User: The target is the alcohol dehydrogenase GroES domain protein from Gammaproteobacteria.

Target sequence: MVDDVEPEAAALIEPFAISAHAVRRAAIQPGEQVLVVGAGPIGLGAAAIAKADGAQVVVADTSPARRDHVAQHLGLATLDPSDPQFTERLCAAFGGSLAQKVIDATGNQQAMNNTVNLIRHGGSIIFVGLFKGELQIPDPEFHKKETTMMGSRNATEEDFAKVGRLMAEGESDRRDDADPPLRFQVAG

Starting minibinder sequence: SDEYLKKVFEKNKKDFMDFFGRHGKKEGIQSIVDILAPEEEDRKEAMEAFKIFKEFYLEEKKRRQ

This is the structural model for those sequences.
Amino acid sequence: MVDDVEPEAAALIEPFAISAHAVRRAAIQPGEQVLVVGAGPIGLGAAAIAKADGAQVVVADTSPARRDHVAQHLGLATLDPSDPQFTERLCAAFGGSLAQKVIDATGNQQAMNNTVNLIRHGGSIIFVGLFKGELQIPDPEFHKKETTMMGSRNATEEDFAKVGRLMAEGESDRRDDADPPLRFQVAG
Amino acid sequence: SDEYLKKVFEKNKKDFMDFFGRHGKKEGIQSIVDILAPEEEDRKEAMEAFKIFKEFYLEEKKRRQ
Repeated sequence: MVDDVEPEAAALIEPFAISAHAVRRAAIQPGEQVLVVGAGPIGLGAAAIAKADGAQVVVADTSPARRDHVAQHLGLATLDPSDPQFTERLCAAFGGSLAQKVIDATGNQQAMNNTVNLIRHGGSIIFVGLFKGELQIPDPEFHKKETTMMGSRNATEEDFAKVGRLMAEGESDRRDDADPPLRFQVAG
Repeated sequence: SDEYLKKVFEKNKKDFMDFFGRHGKKEGIQSIVDILAPEEEDRKEAMEAFKIFKEFYLEEKKRRQ
């Protein structure tokens, strides 16, 4: 198709850069048990890279379609974080322990606040996106687990959002790919 | 365009150098492209973009030697 916008493949590269940065911040090691929360584009990229690093990766997302996409293309276990037994299922998926590392790619306050409950002692939590607001961390659990929390921010996230708006304004009508994962949006 | 891709590579140089140093193999890149660009036409374009990034990585690696 002759079009007025950048090729779809080029639009994937900046979102991928966000995922690569987060995985590097997380310092994923072979054999680590990693939970990725959120199966949007950032989460998908992070899960793919962590798997390539040799991690045991579980992906959590409330969308059955997104979970199926992960299972089909990456062969990774998926869980529904809205399941009342989510934590028990996560523990079972990791053979009796919680995650060594959690990468949150949702930018959702409730999901982010809950990550302390999903990490094992000494584990790390990486928040990839930015949302406007405050997190509420259960301090007793945070201390009990000797938890590490870190933010991951890629400077191109703001530039990417701006480019996406300009490209959308240049198109007269349709959004032909119904896959919004090409737009990475920090909680803003 | 290669100019646009070069700007993205330079903005994210550390992360791309780290990624390609660890995962520059064709098989690893293919699986990432498959999950991010499920449509065949998008997959071809994504693979071309990653090939260009691998060239930038190799140039930078050679420069650092």

Expert: Every structure and binding effect here is a computer prediction, not a measurement.

User: What does the binder mutation D15Y do?

Expert: D15, on helix 1, rests against target H21, hydrogen bonds to it and forms a salt bridge with target R24. With tyrosine, predicted affinity is lower, so the starting design remains the parent sequence. The variant cannot be placed reliably, but a bulky, neutral ring probably sacrifices the charge pairing.

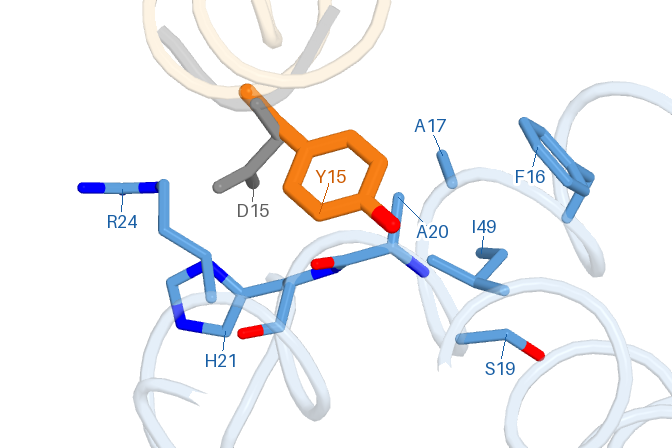
D15Y overlaid on the parent's pose near target H21 and R24, with the old side chain gray, the new one orange and target residues blue. These views use one predicted model apiece and draw its polar contacts as dashes; the description keeps to bonds found in a majority of the models.

User: What about D15N?

Expert: This turns the carboxylate facing target H21 and R24 into an amide. The variant is inferior by the score, and D15 stays. Its pose is uncertain, but since asparagine is about the same size, the missing charge is a likely cause.

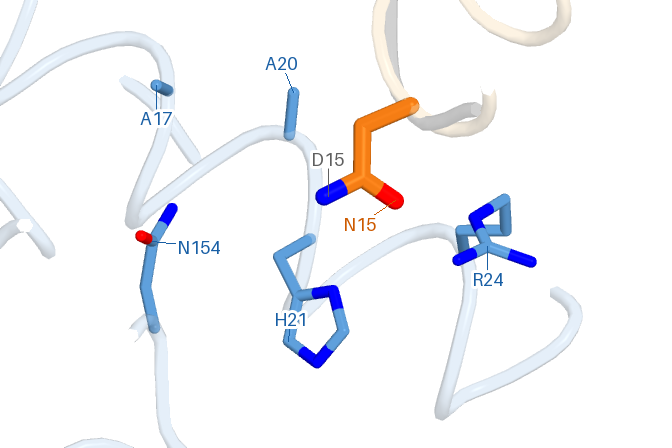
D15N superimposed on the parent's pose, beside target H21 and R24.

User: How does L36D fare?

Expert: Binder L36, on helix 2, lies against target F16. Predicted affinity is far lower with aspartate, and the mutation is dropped. No dependable pose emerges; burying a charge beside an aromatic ring is presumably costly.

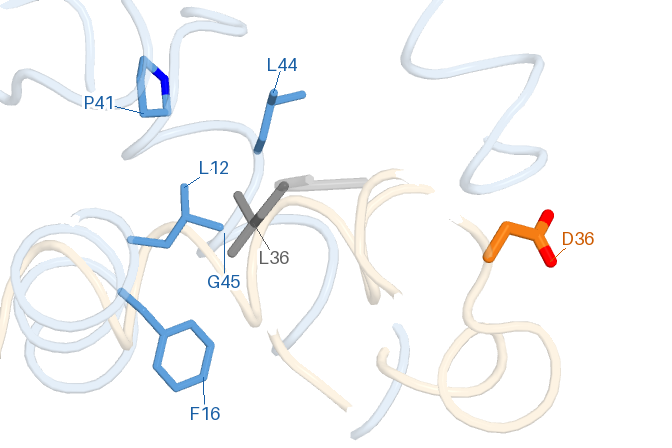
L36D laid onto the parent's pose, with target L12, F16 and L44.

User: And E45M?

Expert: Binder E45, on helix 3, only grazes target E8 and A9. Predicted affinity is essentially unchanged, so the parent sequence stands. Methionine brushes target V5 and E8, apparently too lightly to matter.

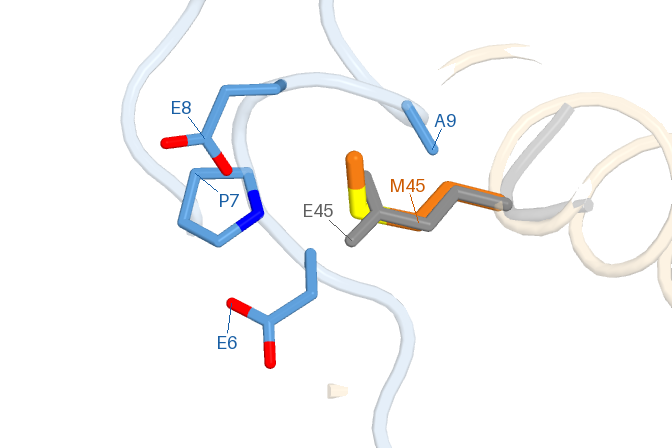
E45M next to target P7, E8 and A9.

User: What happens with D34S?

Expert: D34, on the binder's helix 2, makes marginal contact with target H73. The variant is about level by the score and is not kept. Serine touches that histidine just as faintly, suggesting that neither side chain contributes much.

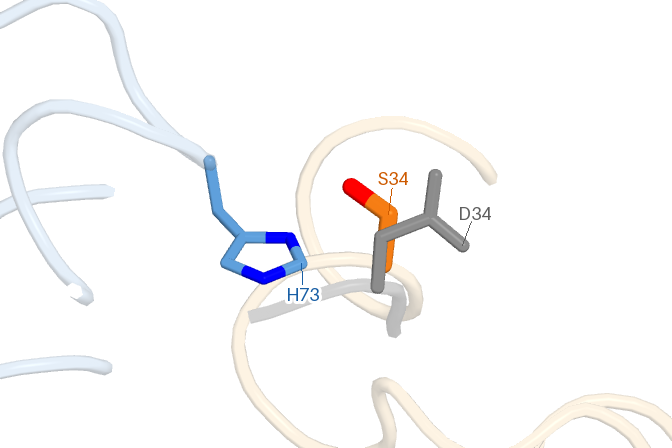
D34S and target H73.

User: What about its neighbor, with I35V?

Expert: Binder I35 sits against target L44, H69, H73 and L74, with a backbone hydrogen bond to H69. Predicted affinity is higher with valine, and this variant becomes the parent sequence. V35 keeps the hydrogen bond and the packing on target H73 and L74, while binder L36 now reaches target L44. Losing one carbon may let the helix settle more comfortably.

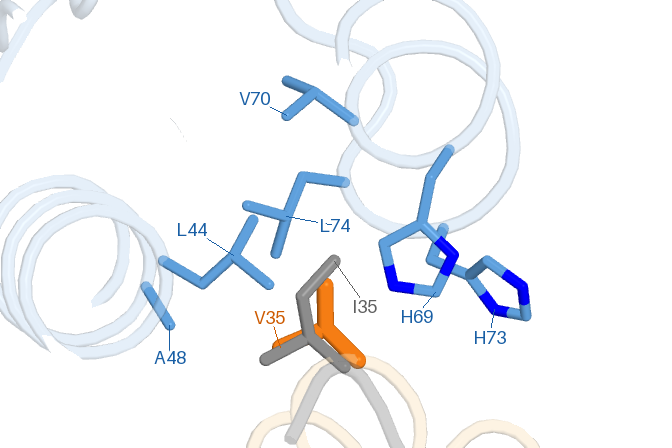
I35V among target L44, H69, H73 and L74.

User: And V35Y at the same position?

Expert: Tyrosine replaces the valine that contacts target H69, H73 and L74. The result is inferior by the score, so V35 is retained. Y35 meets target A48, H73 and L74 and hydrogen bonds to target K51, but the backbone bond to H69 is gone, and binder L36 loses touch with target L12. The large ring probably shifts the helix, consistent with a site that prefers a compact residue.

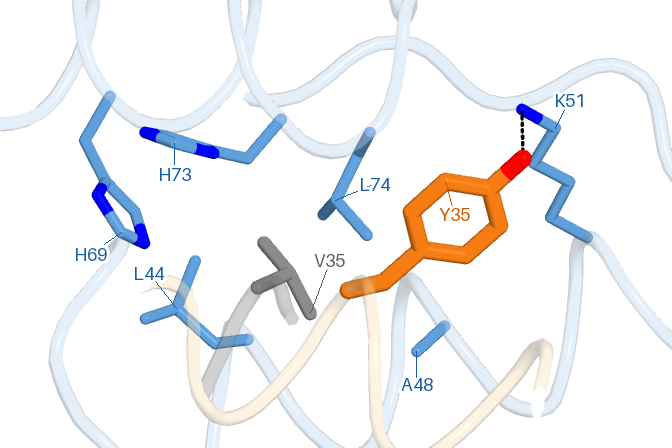
V35Y with target A48, K51, H69, H73 and L74.

User: How does F50L compare?

Expert: Binder F50, on helix 3, presses against target I13 and F16. Leucine is far inferior by the score and is set aside. There is no trustworthy pose to inspect, but leucine may be too small to cover this hydrophobic patch as the ring does.

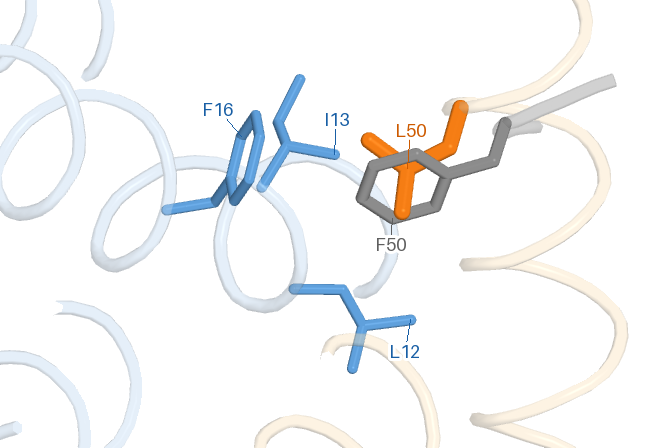
F50L beside target L12, I13 and F16.

User: What is the effect of I32G?

Expert: I32, on the binder's helix 2, contacts target F16 and A48. Predicted affinity is much lower, and I32 stays. The variant's placement is unresolved. Glycine removes the hydrophobic side chain and tends to destabilize helices, and either could contribute.

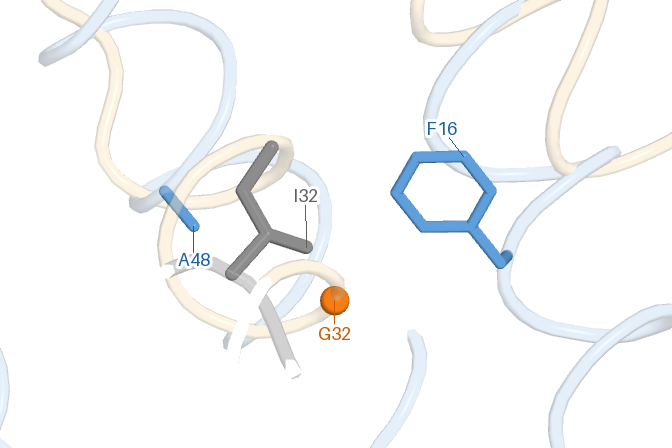
I32G overlaid on the parent's pose, near target F16 and A48.

User: Back on helix 1, what does D15E do?

Expert: In the current parent sequence, D15 touches target A20, hydrogen bonds to target H21 and pairs with target R24. Glutamate gives far lower predicted affinity and is not adopted. No reliable pose is available, but the charge is preserved, so the extra length is the likely problem. With the tyrosine and asparagine results, this suggests the site needs both a negative charge and a short reach.

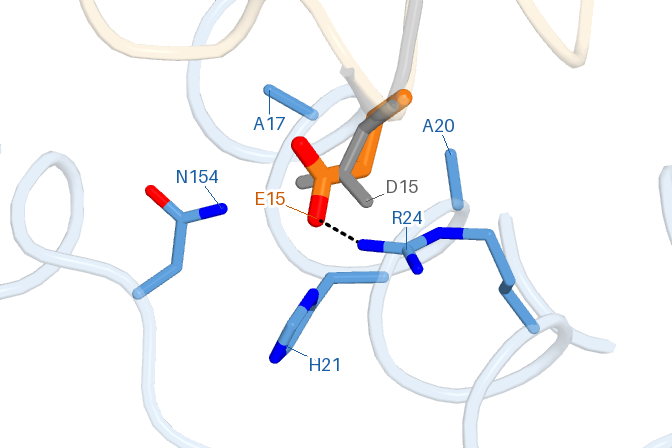
D15E facing target A20, H21 and R24.

User: What about N12Y?

Expert: Binder N12, also on helix 1, lies on target A17 and hydrogen bonds to target N154. Predicted affinity is about the same, so N12 remains. Tyrosine keeps the A17 contact and trades the N154 bond for packing and a hydrogen bond with target E14. Binder K11 gains a salt bridge to that glutamate and binder V35 reaches target L44, while binder L36 loses target L12. These changes may simply cancel.

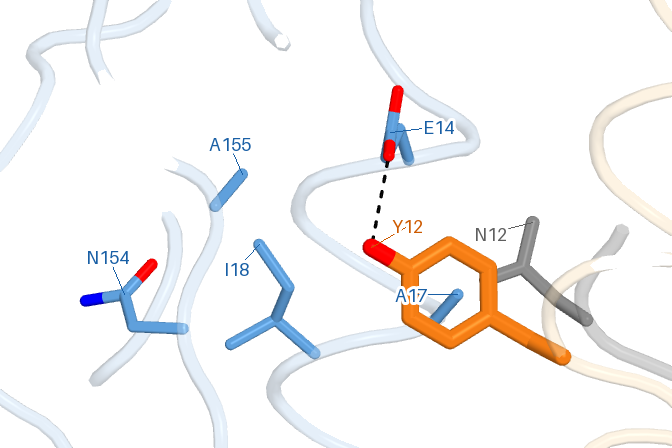
N12Y with target E14, A17 and N154.

User: How does S31E turn out?

Expert: S31, on the binder's helix 2, has no consistent contact with the target. The variant is superior by the score and becomes the parent sequence. E31 lies against target K51 and L74 and forms a salt bridge with the lysine. The longer, acidic side chain seems to reach a partner that serine cannot.

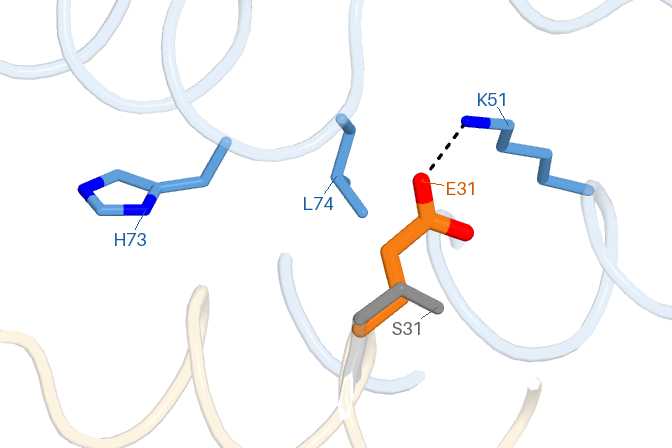
S31E near target K51, H73 and L74.

User: And A46L?

Expert: Binder A46, on helix 3, just skims target L12. Predicted affinity is higher with leucine, which is carried forward. L46 now packs against that target leucine, plausibly filling a hydrophobic gap. Binder D42 also meets target A9 and no longer sits close to the like charge of target E8, which may help. Binder Y4 shifts its packing from target A10 to A11 and E14, and binder A49 loses target I13.

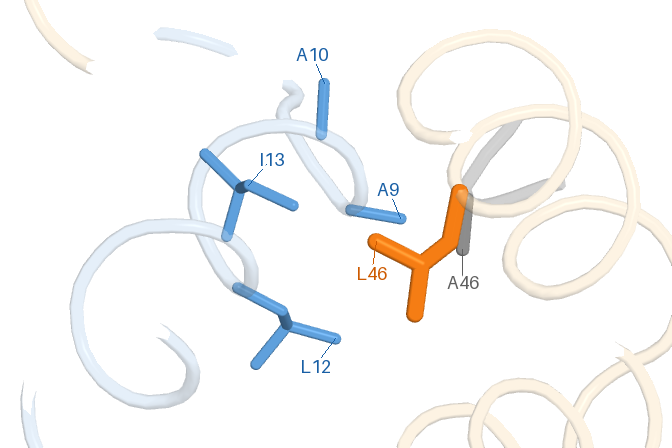
A46L alongside target A9, A10, L12 and I13.

User: What does F53L do?

Expert: Binder F53, further along helix 3, rests on target I13. This variant is superior by the score, so L53 joins the parent sequence. Leucine keeps the contact, binder L46 and A49 now touch target I13 too, and binder E45 reaches target P7. A smaller side chain here may allow the whole helix to lie closer.

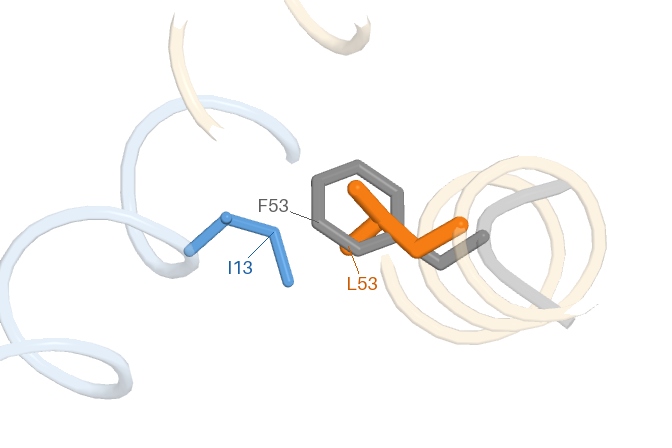
F53L against target I13.

User: What about R43K?

Expert: R43, on the binder's helix 3, has no lasting target contact. Predicted affinity hardly moves, and R43 is kept. Lysine only brushes target H73. Binder K11 gains contact with target T156, while binder P38 loses target H69 and binder E45 loses its packing on target A10 and its hydrogen bond to that backbone. The contacts do not clearly explain the even result.

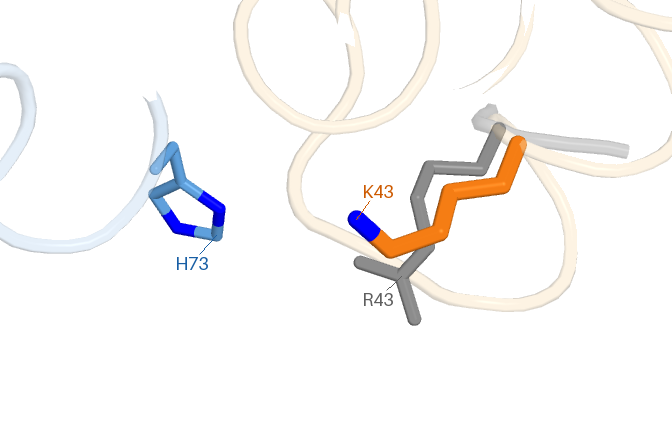
R43K and target H73.

User: Which design is best overall?

Expert: The one carrying S31E, I35V, A46L and F53L. Its predicted affinity is far higher than the starting design's, and its interface is modelled with confidence.

Final sequence: SDEYLKKVFEKNKKDFMDFFGRHGKKEGIQEIVDVLAPEEEDRKELMEAFKILKEFYLEEKKRRQ

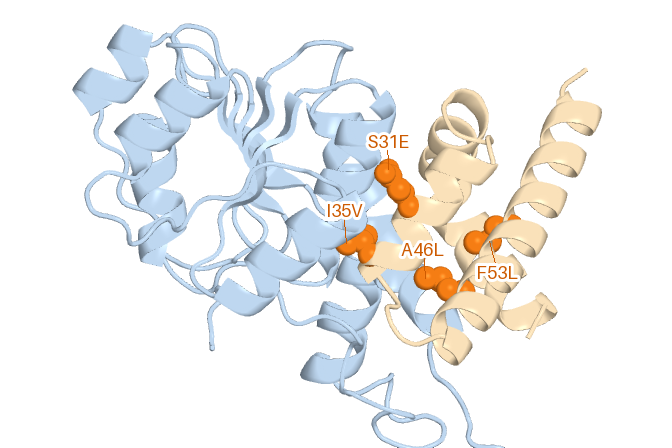
The whole final complex, with the target pale blue, the binder pale orange and side chains that differ from the start as orange spheres.

User: What does this target want from a binder?

Expert: The predictions favor a hydrophobic core over target L12, I13 and F16, supplied by binder I32, L36 and the aromatic F50, with leucines at 46 and 53. Size matters in both directions: leucine is preferred to alanine at 46 and to phenylalanine at 53, while compact valine suits position 35, beside target H73 and L74. The binder's own F16 and F19 also join the modelled core, though no variant tests them.

Around that core, the predictions favor well-placed charges: aspartate at binder position 15 for target H21 and R24, and glutamate at 31 for target K51. Binder K11 and R22 add modelled, untested salt bridges to target D159 and D53. The mutations tried at binder positions 12, 34, 43 and 45 make little difference.

On the binder, the predictions argue against neutralizing or lengthening D15, placing glycine at 32 or aspartate at 36, shrinking F50 to leucine, and crowding position 35 with a large ring.